Interviewer: How does an antibody grip a surface where acidic side chains crowd around nonpolar ones? That is the problem at this largely helical site on a DUF2750 domain-containing protein from Pseudomonadota.

The target, possibly one domain of a longer protein, is: MTSQSALSDNEEQNYELFLQQVQASGQVWGLHGKEGWALCESIEFEDTEVFPFWSQEDFAAAMCTEEWSIYEPKAISLEDFLTEWLPGIHEDDALVGPNWDTELTGLEIEPADLAKALAPDA

The starting Fv is: VH: QVQLVESGGGLVQPGRSLRLSCAASGFTFDKYSMHWVRQVPGKGLEWVSGINSLTLSTVYADFVKGRFTIARDNAKNSLFLQMNSLRAEDTALYYCAKEVYDLVRNRPEMDVWGQGTTVTVSS VL: AIQMTQSPSSLSASVGDRVTITCRTSQTDGYSLNWYQQKPGKAPKLLIYDASNLQSGVPSRFSGSGYGTDFTLTISSLQPEDFATYFCQQLYGLIAAFGQGTKVEIK

Here is the predicted structure of the unmutated complex.
Amino acid sequence: MTSQSALSDNEEQNYELFLQQVQASGQVWGLHGKEGWALCESIEFEDTEVFPFWSQEDFAAAMCTEEWSIYEPKAISLEDFLTEWLPGIHEDDALVGPNWDTELTGLEIEPADLAKALAPDA
Amino acid sequence: QVQLVESGGGLVQPGRSLRLSCAASGFTFDKYSMHWVRQVPGKGLEWVSGINSLTLSTVYADFVKGRFTIARDNAKNSLFLQMNSLRAEDTALYYCAKEVYDLVRNRPEMDVWGQGTTVTVSS
Amino acid sequence: AIQMTQSPSSLSASVGDRVTITCRTSQTDGYSLNWYQQKPGKAPKLLIYDASNLQSGVPSRFSGSGYGTDFTLTISSLQPEDFATYFCQQLYGLIAAFGQGTKVEIK
């Protein structure tokens, strides 16, 4: 079964897709459960958390297996993402993982850089 | 240790302008969204304006739109409020306040406030 | 615009009394409901964030509850230092509003 989502094994393409789809839809998808939101340790930086997000619900839903089966996709408006989430992640010296695949592979982006990319007029 | 100090208040005539400053210390200023809140002595608190830490987007209460401008200079750890076309009802004590965002609850609060600077608009 | 209504606007109480202040808001989801204490001549001080969480250093006699549009601040046993004005606040997306305040006075 092939997902129409078109997430690939190319991290740069998946990030570009995230930007495009989030700007078009006005929303971002995280994974939420009883214990809070899903996050990972950074592969690139010690003692650094990464908050993963997806540009489509089905991309996020594909992640809800095995140890992440306790999570569900939950939408965040782009306005809330820019005004509350990215500043909060920045406050914690954490990073964002946009459109990671089911192997948890993807880029780790600074909240400030992502904010600029999503809101170029700001 | 965390401190906000407002300045720039004073007595001005209606229709004139005034610029308030807020000097921040004891924390990494550019990480936090900031606000101006005012209070008429003996009365309640009235939110005036806010500015985002990352996007630098600004929002204003309806009663100040088009007259007041919030700005920040992260290099100088400073917040500003440019107040134009002042009116008698703008007379108040003006506070700056630091916002923090709790990622666990996805809810912000104003955890640190300055002591305020007084603006009096009178003929 | 967020509309917030606090009750009562003032109350008189004795040391040791249980005090309850309510806040009703027009905005429900996404907005943090916070409580602040302000003593005469001082800046407001955060007591409770997100309806029920005590700020660091706030005594356990303070508690908050509520959801949706109706929220409550409770002081379980009033102390001399608790005579102050209390404000509820909602804050989200850089937009804020305050209740009109509740003055707690010594009886």

Designer: Burying a carboxylate costs it water, while nonpolar surface rewards a close fit. All structures and binding effects here are inferred by computation, not observed. Numbering runs sequentially along each chain. Antibody residues carry VH or VL, and the others belong to the target. Each step changes the parent, the best design so far.

Interviewer: What happens with VH L103→M, in CDR-H3?

Designer: The modelled interface deteriorates, and the parent stays. Leucine nestles against F51, W85, G88, I89 and D92, whereas methionine yields no reliable placement. Both are hydrophobic, so this patch may prefer leucine's compact, branched shape to a flexible chain.

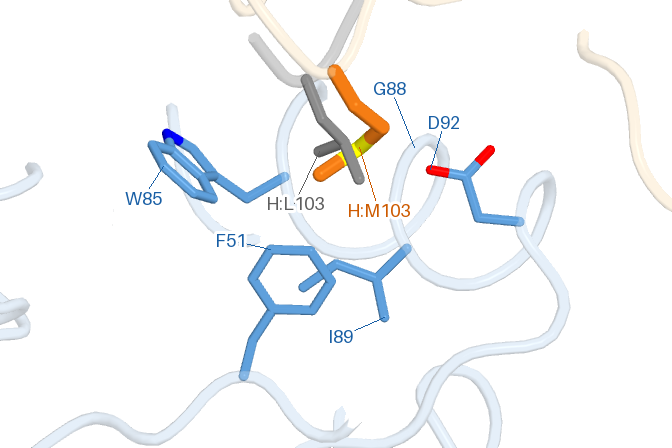
VH L103→M near F51, W85, G88, I89 and D92, with the old side chain gray, the new one orange and target residues blue. Throughout, dashed lines are the polar contacts of just the one model drawn; the text goes by what most predictions agree on, which may be fewer bonds.

Interviewer: And VL Y92→R, in CDR-L3?

Designer: That improves the modelled interface and becomes the parent. Tyrosine hydrogen-bonds to D80 and lies against D80 and E84. Arginine forms a salt bridge with D80, plausibly a better match for this acidic stretch. A close approach of like charges, VH E99 and E84, also disappears.

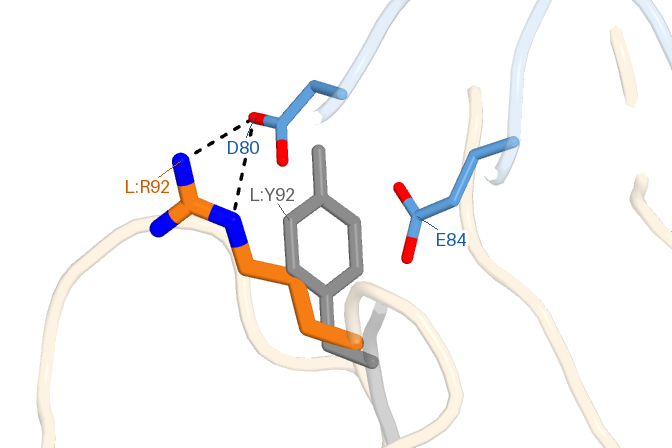
VL Y92→R beside target D80 and E84.

Interviewer: What about VH K31→R, in CDR-H1?

Designer: The modelled interface deteriorates, so lysine stays. Both residues rest on H90 and E91 and form a salt bridge with D93. Arginine adds packing against D93, and VH N106 gains a hydrogen bond and packing with W37. These contacts don't explain the decline.

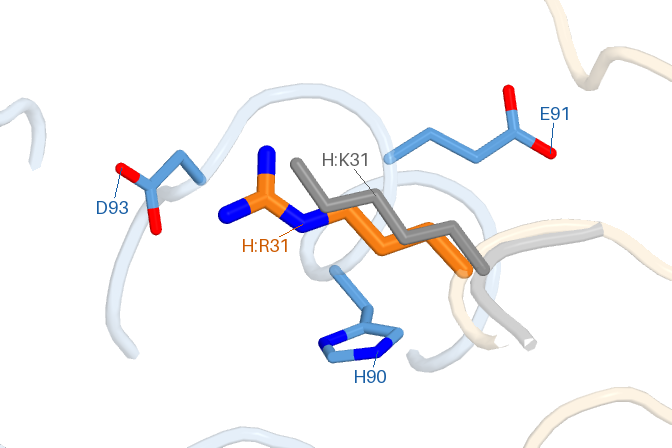
VH K31→R with target H90, E91 and D93.

Interviewer: VH Y101→F removes a hydroxyl in CDR-H3. What follows?

Designer: An improvement in the modelled interface, and a new parent. Phenylalanine keeps the contacts with E84 and G88 and the backbone hydrogen bond to E91, and also reaches W85. A purely nonpolar ring may settle better here. Elsewhere, VH N106 engages W37, as in the rejected arginine variant, and VH E99 comes close to E84 again.

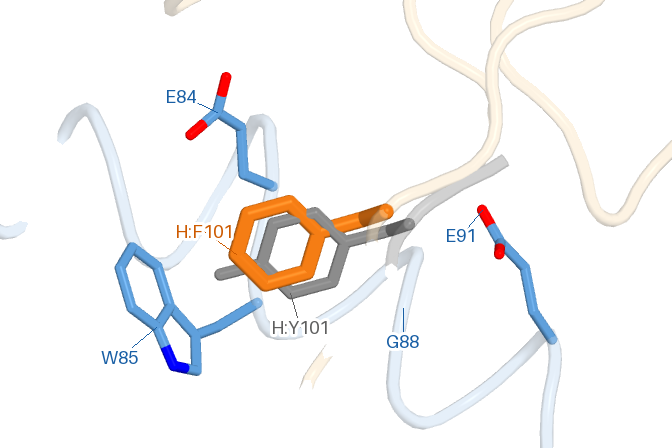
VH Y101→F among target E84, W85, G88 and E91.

Interviewer: How does VH S53→L fare, in CDR-H2?

Designer: The modelled interface deteriorates sharply, and serine is retained. It only grazes P87, yet with leucine the complex has no dependable arrangement. There may be too little room for a larger side chain.

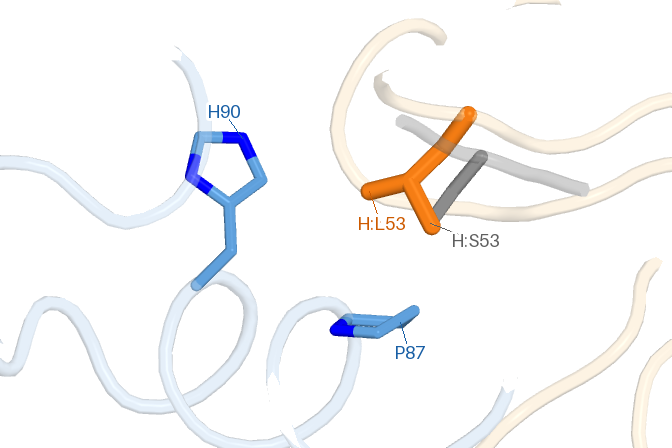
VH S53→L near target P87 and H90.

Interviewer: Back in CDR-H3, what does VH F101→D do?

Designer: It causes a large deterioration in the modelled interface, so phenylalanine remains. The ring covers E84, W85 and G88, while the aspartate variant cannot be placed with confidence. Losing that cover and bringing negative charge near E84 and E91 are both likely costs.

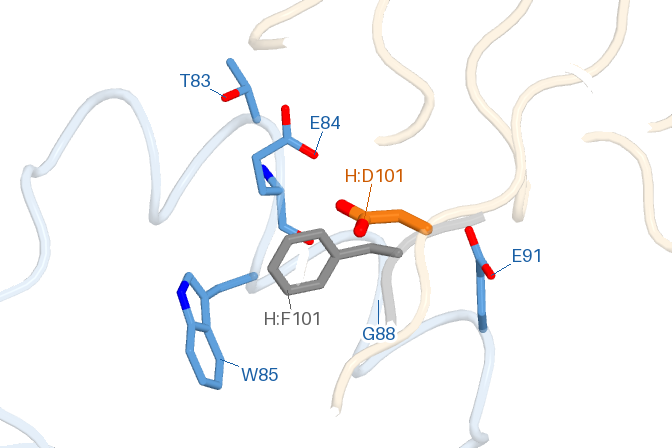
VH F101→D with target T83, E84, W85, G88 and E91.

Interviewer: And VH E99→G, at the base of that loop?

Designer: The modelled interface deteriorates greatly, and the parent stands. Glutamate sits near the like-charged E84, but with glycine no convincing binding geometry emerges. Perhaps glutamate supports the loop, or glycine makes it too flexible. An awkward-looking charge isn't necessarily dispensable.

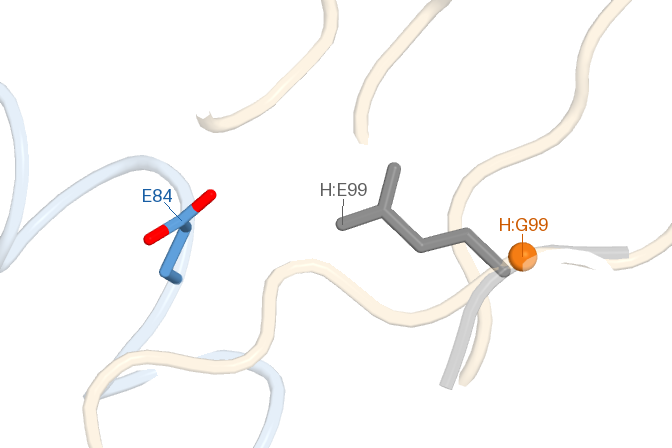
VH E99→G near target E84, with the variant laid onto the parent's pose.

Interviewer: What comes of VH V100→R, next door?

Designer: The modelled interface deteriorates, so we keep valine. Either residue merely brushes E91, and arginine finds no salt bridge. The contacts leave the loss unexplained, though positive charge near an acid evidently isn't enough.

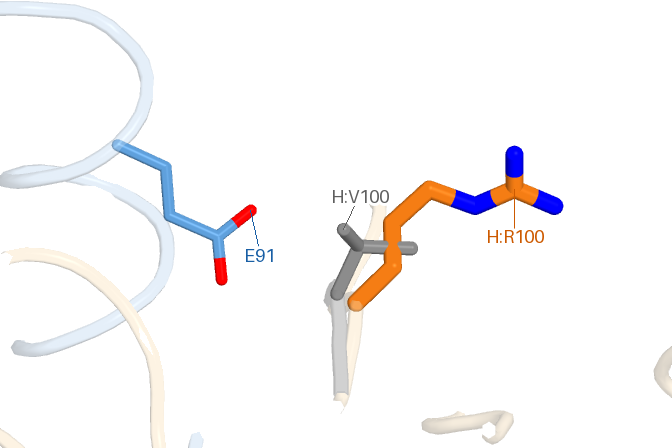
VH V100→R beside target E91.

Interviewer: How about VL R92→L, in CDR-L3?

Designer: Here the modelled interface deteriorates, and arginine stays. Leucine lies against D80 and E84, and VH L103 picks up contact with W85, but the salt bridge to D80 is gone. Arginine does better than both tyrosine and leucine, which suggests that the charge pairing matters.

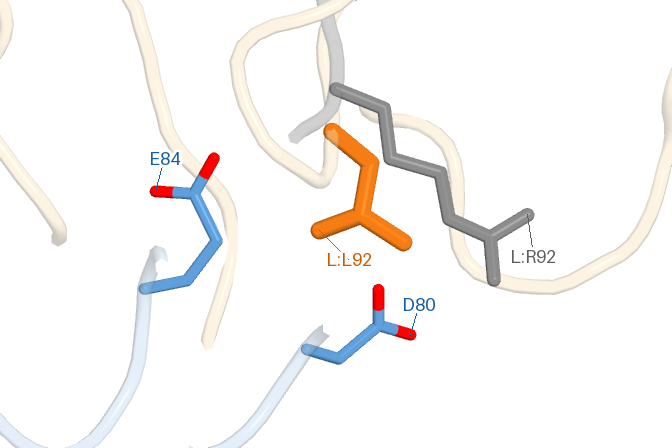
VL R92→L beside target D80 and E84.

Interviewer: What does VH S33→N bring to CDR-H1?

Designer: A large improvement in the modelled interface, which we carry forward. Serine hardly reaches T83. Asparagine hydrogen-bonds to the T83 backbone and rests against P87. Its amide seems just long enough to span the gap, and it adds no charge.

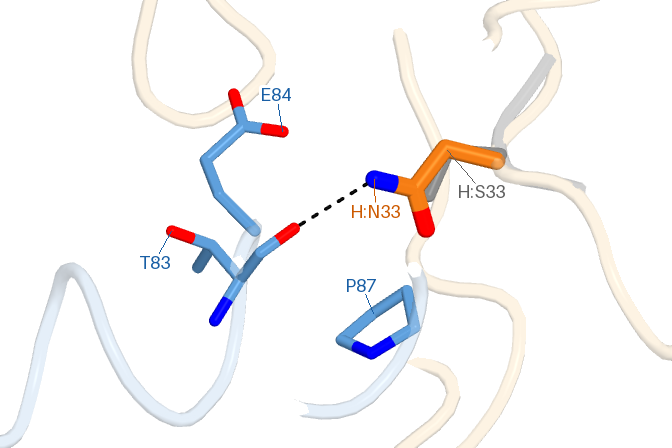
VH S33→N with target T83, E84 and P87.

Interviewer: And VH L54→A, in CDR-H2?

Designer: The modelled interface deteriorates severely, leaving the parent in place. Leucine fits among L86, P87, H90, P111, A112 and A115, while alanine retains only a glancing touch on A115. A methyl group presumably leaves this largely nonpolar patch unfilled.

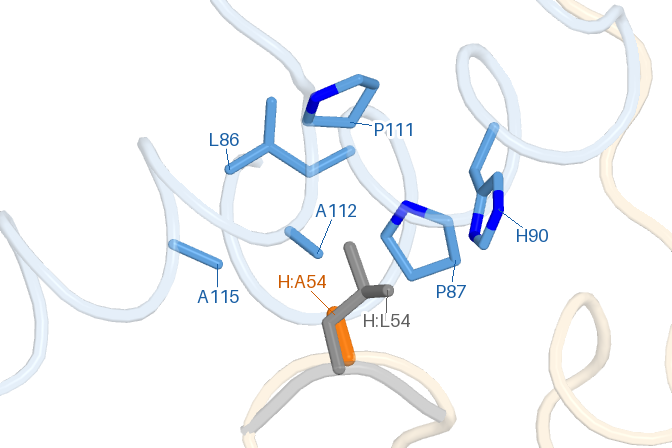
VH L54→A among target L86, P87, H90, P111, A112 and A115.

Interviewer: What about its neighbor, with VH T55→K?

Designer: The modelled interface deteriorates by a wide margin, so threonine remains. It leans on A115 and A119, whereas lysine holds no lasting target contact, and VH L54 loses P111 and A115. The alanines offer a long, charged side chain no partner, and the disturbance appears to spread along the loop.

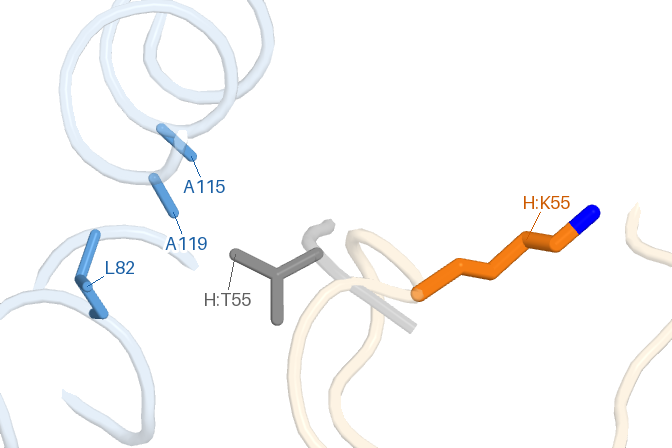
VH T55→K near target L82, A115 and A119.

Interviewer: What happens when VL G93→F puts a ring into CDR-L3?

Designer: The modelled interface improves, giving a new parent. The backbone hydrogen bond to E84 survives, and the ring adds packing against E79 and D80, probably using their nonpolar carbons. VL R92 now touches E84 too. VH L103 gains contact with W85 and D92 but loses a backbone hydrogen bond to W37, so the benefit may not be purely local.

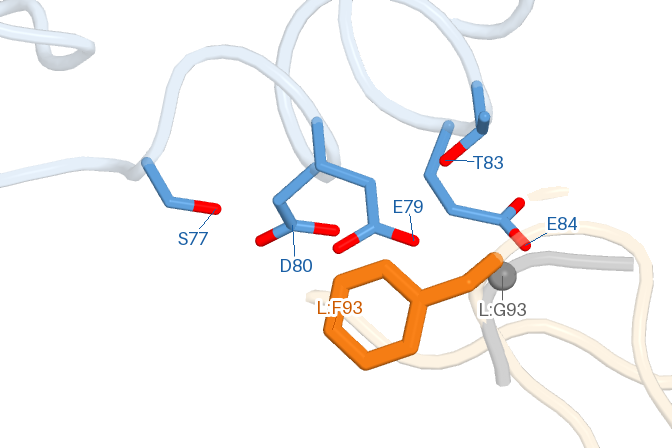
VL G93→F with target S77, E79, D80, T83 and E84.

Interviewer: And adding a hydroxyl there, with VL F93→Y?

Designer: The modelled interface is essentially unchanged, and phenylalanine is kept. Tyrosine makes the same contacts with E79 and D80 and the same backbone bond to E84. The ring appears to do the work, with the hydroxyl simply tolerated.

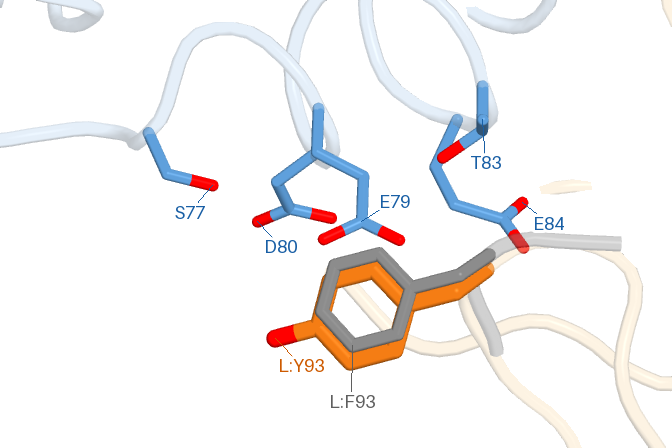
VL F93→Y with target S77, E79, D80, T83 and E84.

Interviewer: Returning to CDR-H1, how does VH K31→G fare?

Designer: The modelled interface deteriorates steeply, so lysine stays. Glycine gives up the D93 salt bridge and only skims P87, H90 and E91. VH D30 gains a hydrogen bond to H90, but VL R92 loses its contact with E84, and VL F93 its bond to that residue. Lysine may help seat the whole Fv.

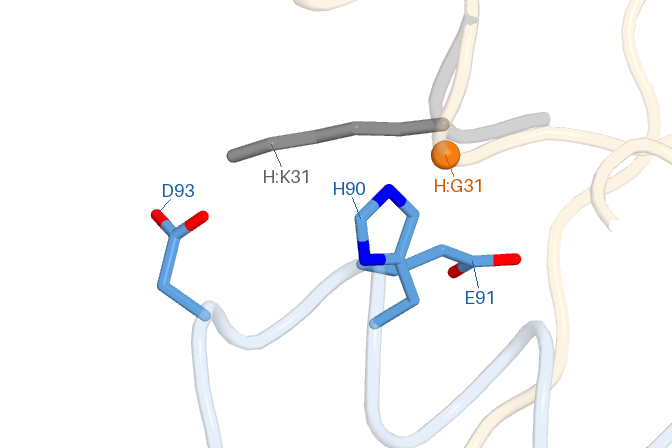
VH K31→G with target H90, E91 and D93.

Interviewer: What about VH N33→Y, in the same loop?

Designer: It brings a major deterioration in the modelled interface, and asparagine is retained. In place of the bond to the T83 backbone and the contact with P87, there is no trustworthy fit at all. Serine seems too short for this space, and tyrosine too bulky.

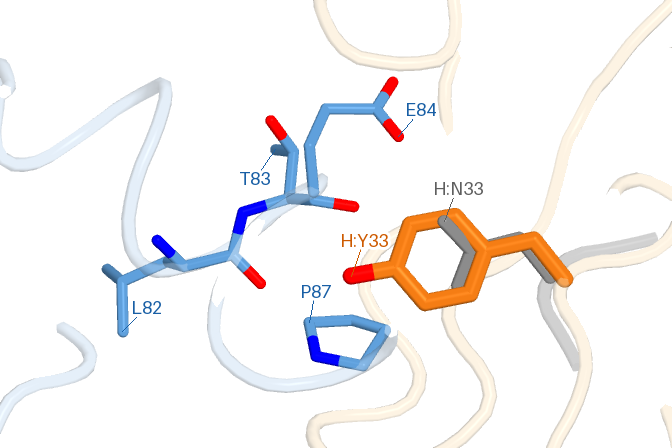
VH N33→Y near target L82, T83, E84 and P87, with the variant laid onto the parent's pose.

Interviewer: And VH N52→E, in CDR-H2?

Designer: The modelled interface deteriorates, and the parent holds. In this parent, asparagine hydrogen-bonds to the L82 backbone. Glutamate rests on T83 and P87 but loses that bond, probably because a carboxylate cannot donate hydrogen to a backbone carbonyl as an amide can.

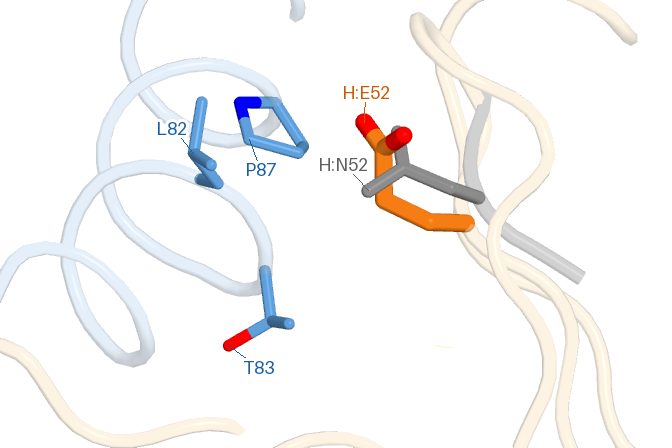
VH N52→E with target L82, T83 and P87.

Interviewer: Which design comes out best overall?

Designer: The one combining VH S33→N, VH Y101→F, VL Y92→R and VL G93→F. Its modelled interface is confidently predicted and greatly improved over the start, though whether it really binds is unknown.

Its sequences are: VH: QVQLVESGGGLVQPGRSLRLSCAASGFTFDKYNMHWVRQVPGKGLEWVSGINSLTLSTVYADFVKGRFTIARDNAKNSLFLQMNSLRAEDTALYYCAKEVFDLVRNRPEMDVWGQGTTVTVSS VL: AIQMTQSPSSLSASVGDRVTITCRTSQTDGYSLNWYQQKPGKAPKLLIYDASNLQSGVPSRFSGSGYGTDFTLTISSLQPEDFATYFCQQLRFLIAAFGQGTKVEIK

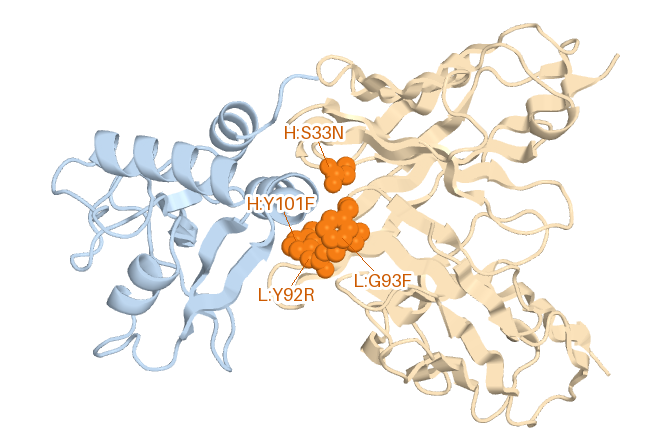
The whole final complex, with the target pale blue, the binder pale orange and side chains that differ from the start as orange spheres.

Interviewer: So what does this target want from a binder?

Designer: The predictions favor well-fitted nonpolar side chains: leucine at VH 54 around L86 and P111, leucine at VH 103 around F51 and I89, and phenylalanine at VH 101 over W85 and G88. At VL 93, either phenylalanine or tyrosine suits E79 and D80. They also favor asparagines at VH 33 and VH 52 for the backbone of T83 and L82, and positive charges with definite partners: arginine at VL 92 for D80, and lysine at VH 31 for D93.

They disfavor large side chains at VH 33 and VH 53, acids at VH 52 and VH 101, and cutting VH 31, VH 54 or VH 99 down to glycine or alanine. Acidic as the site is, they also argue against positive charge that finds no partner, as at VH 55 and VH 100.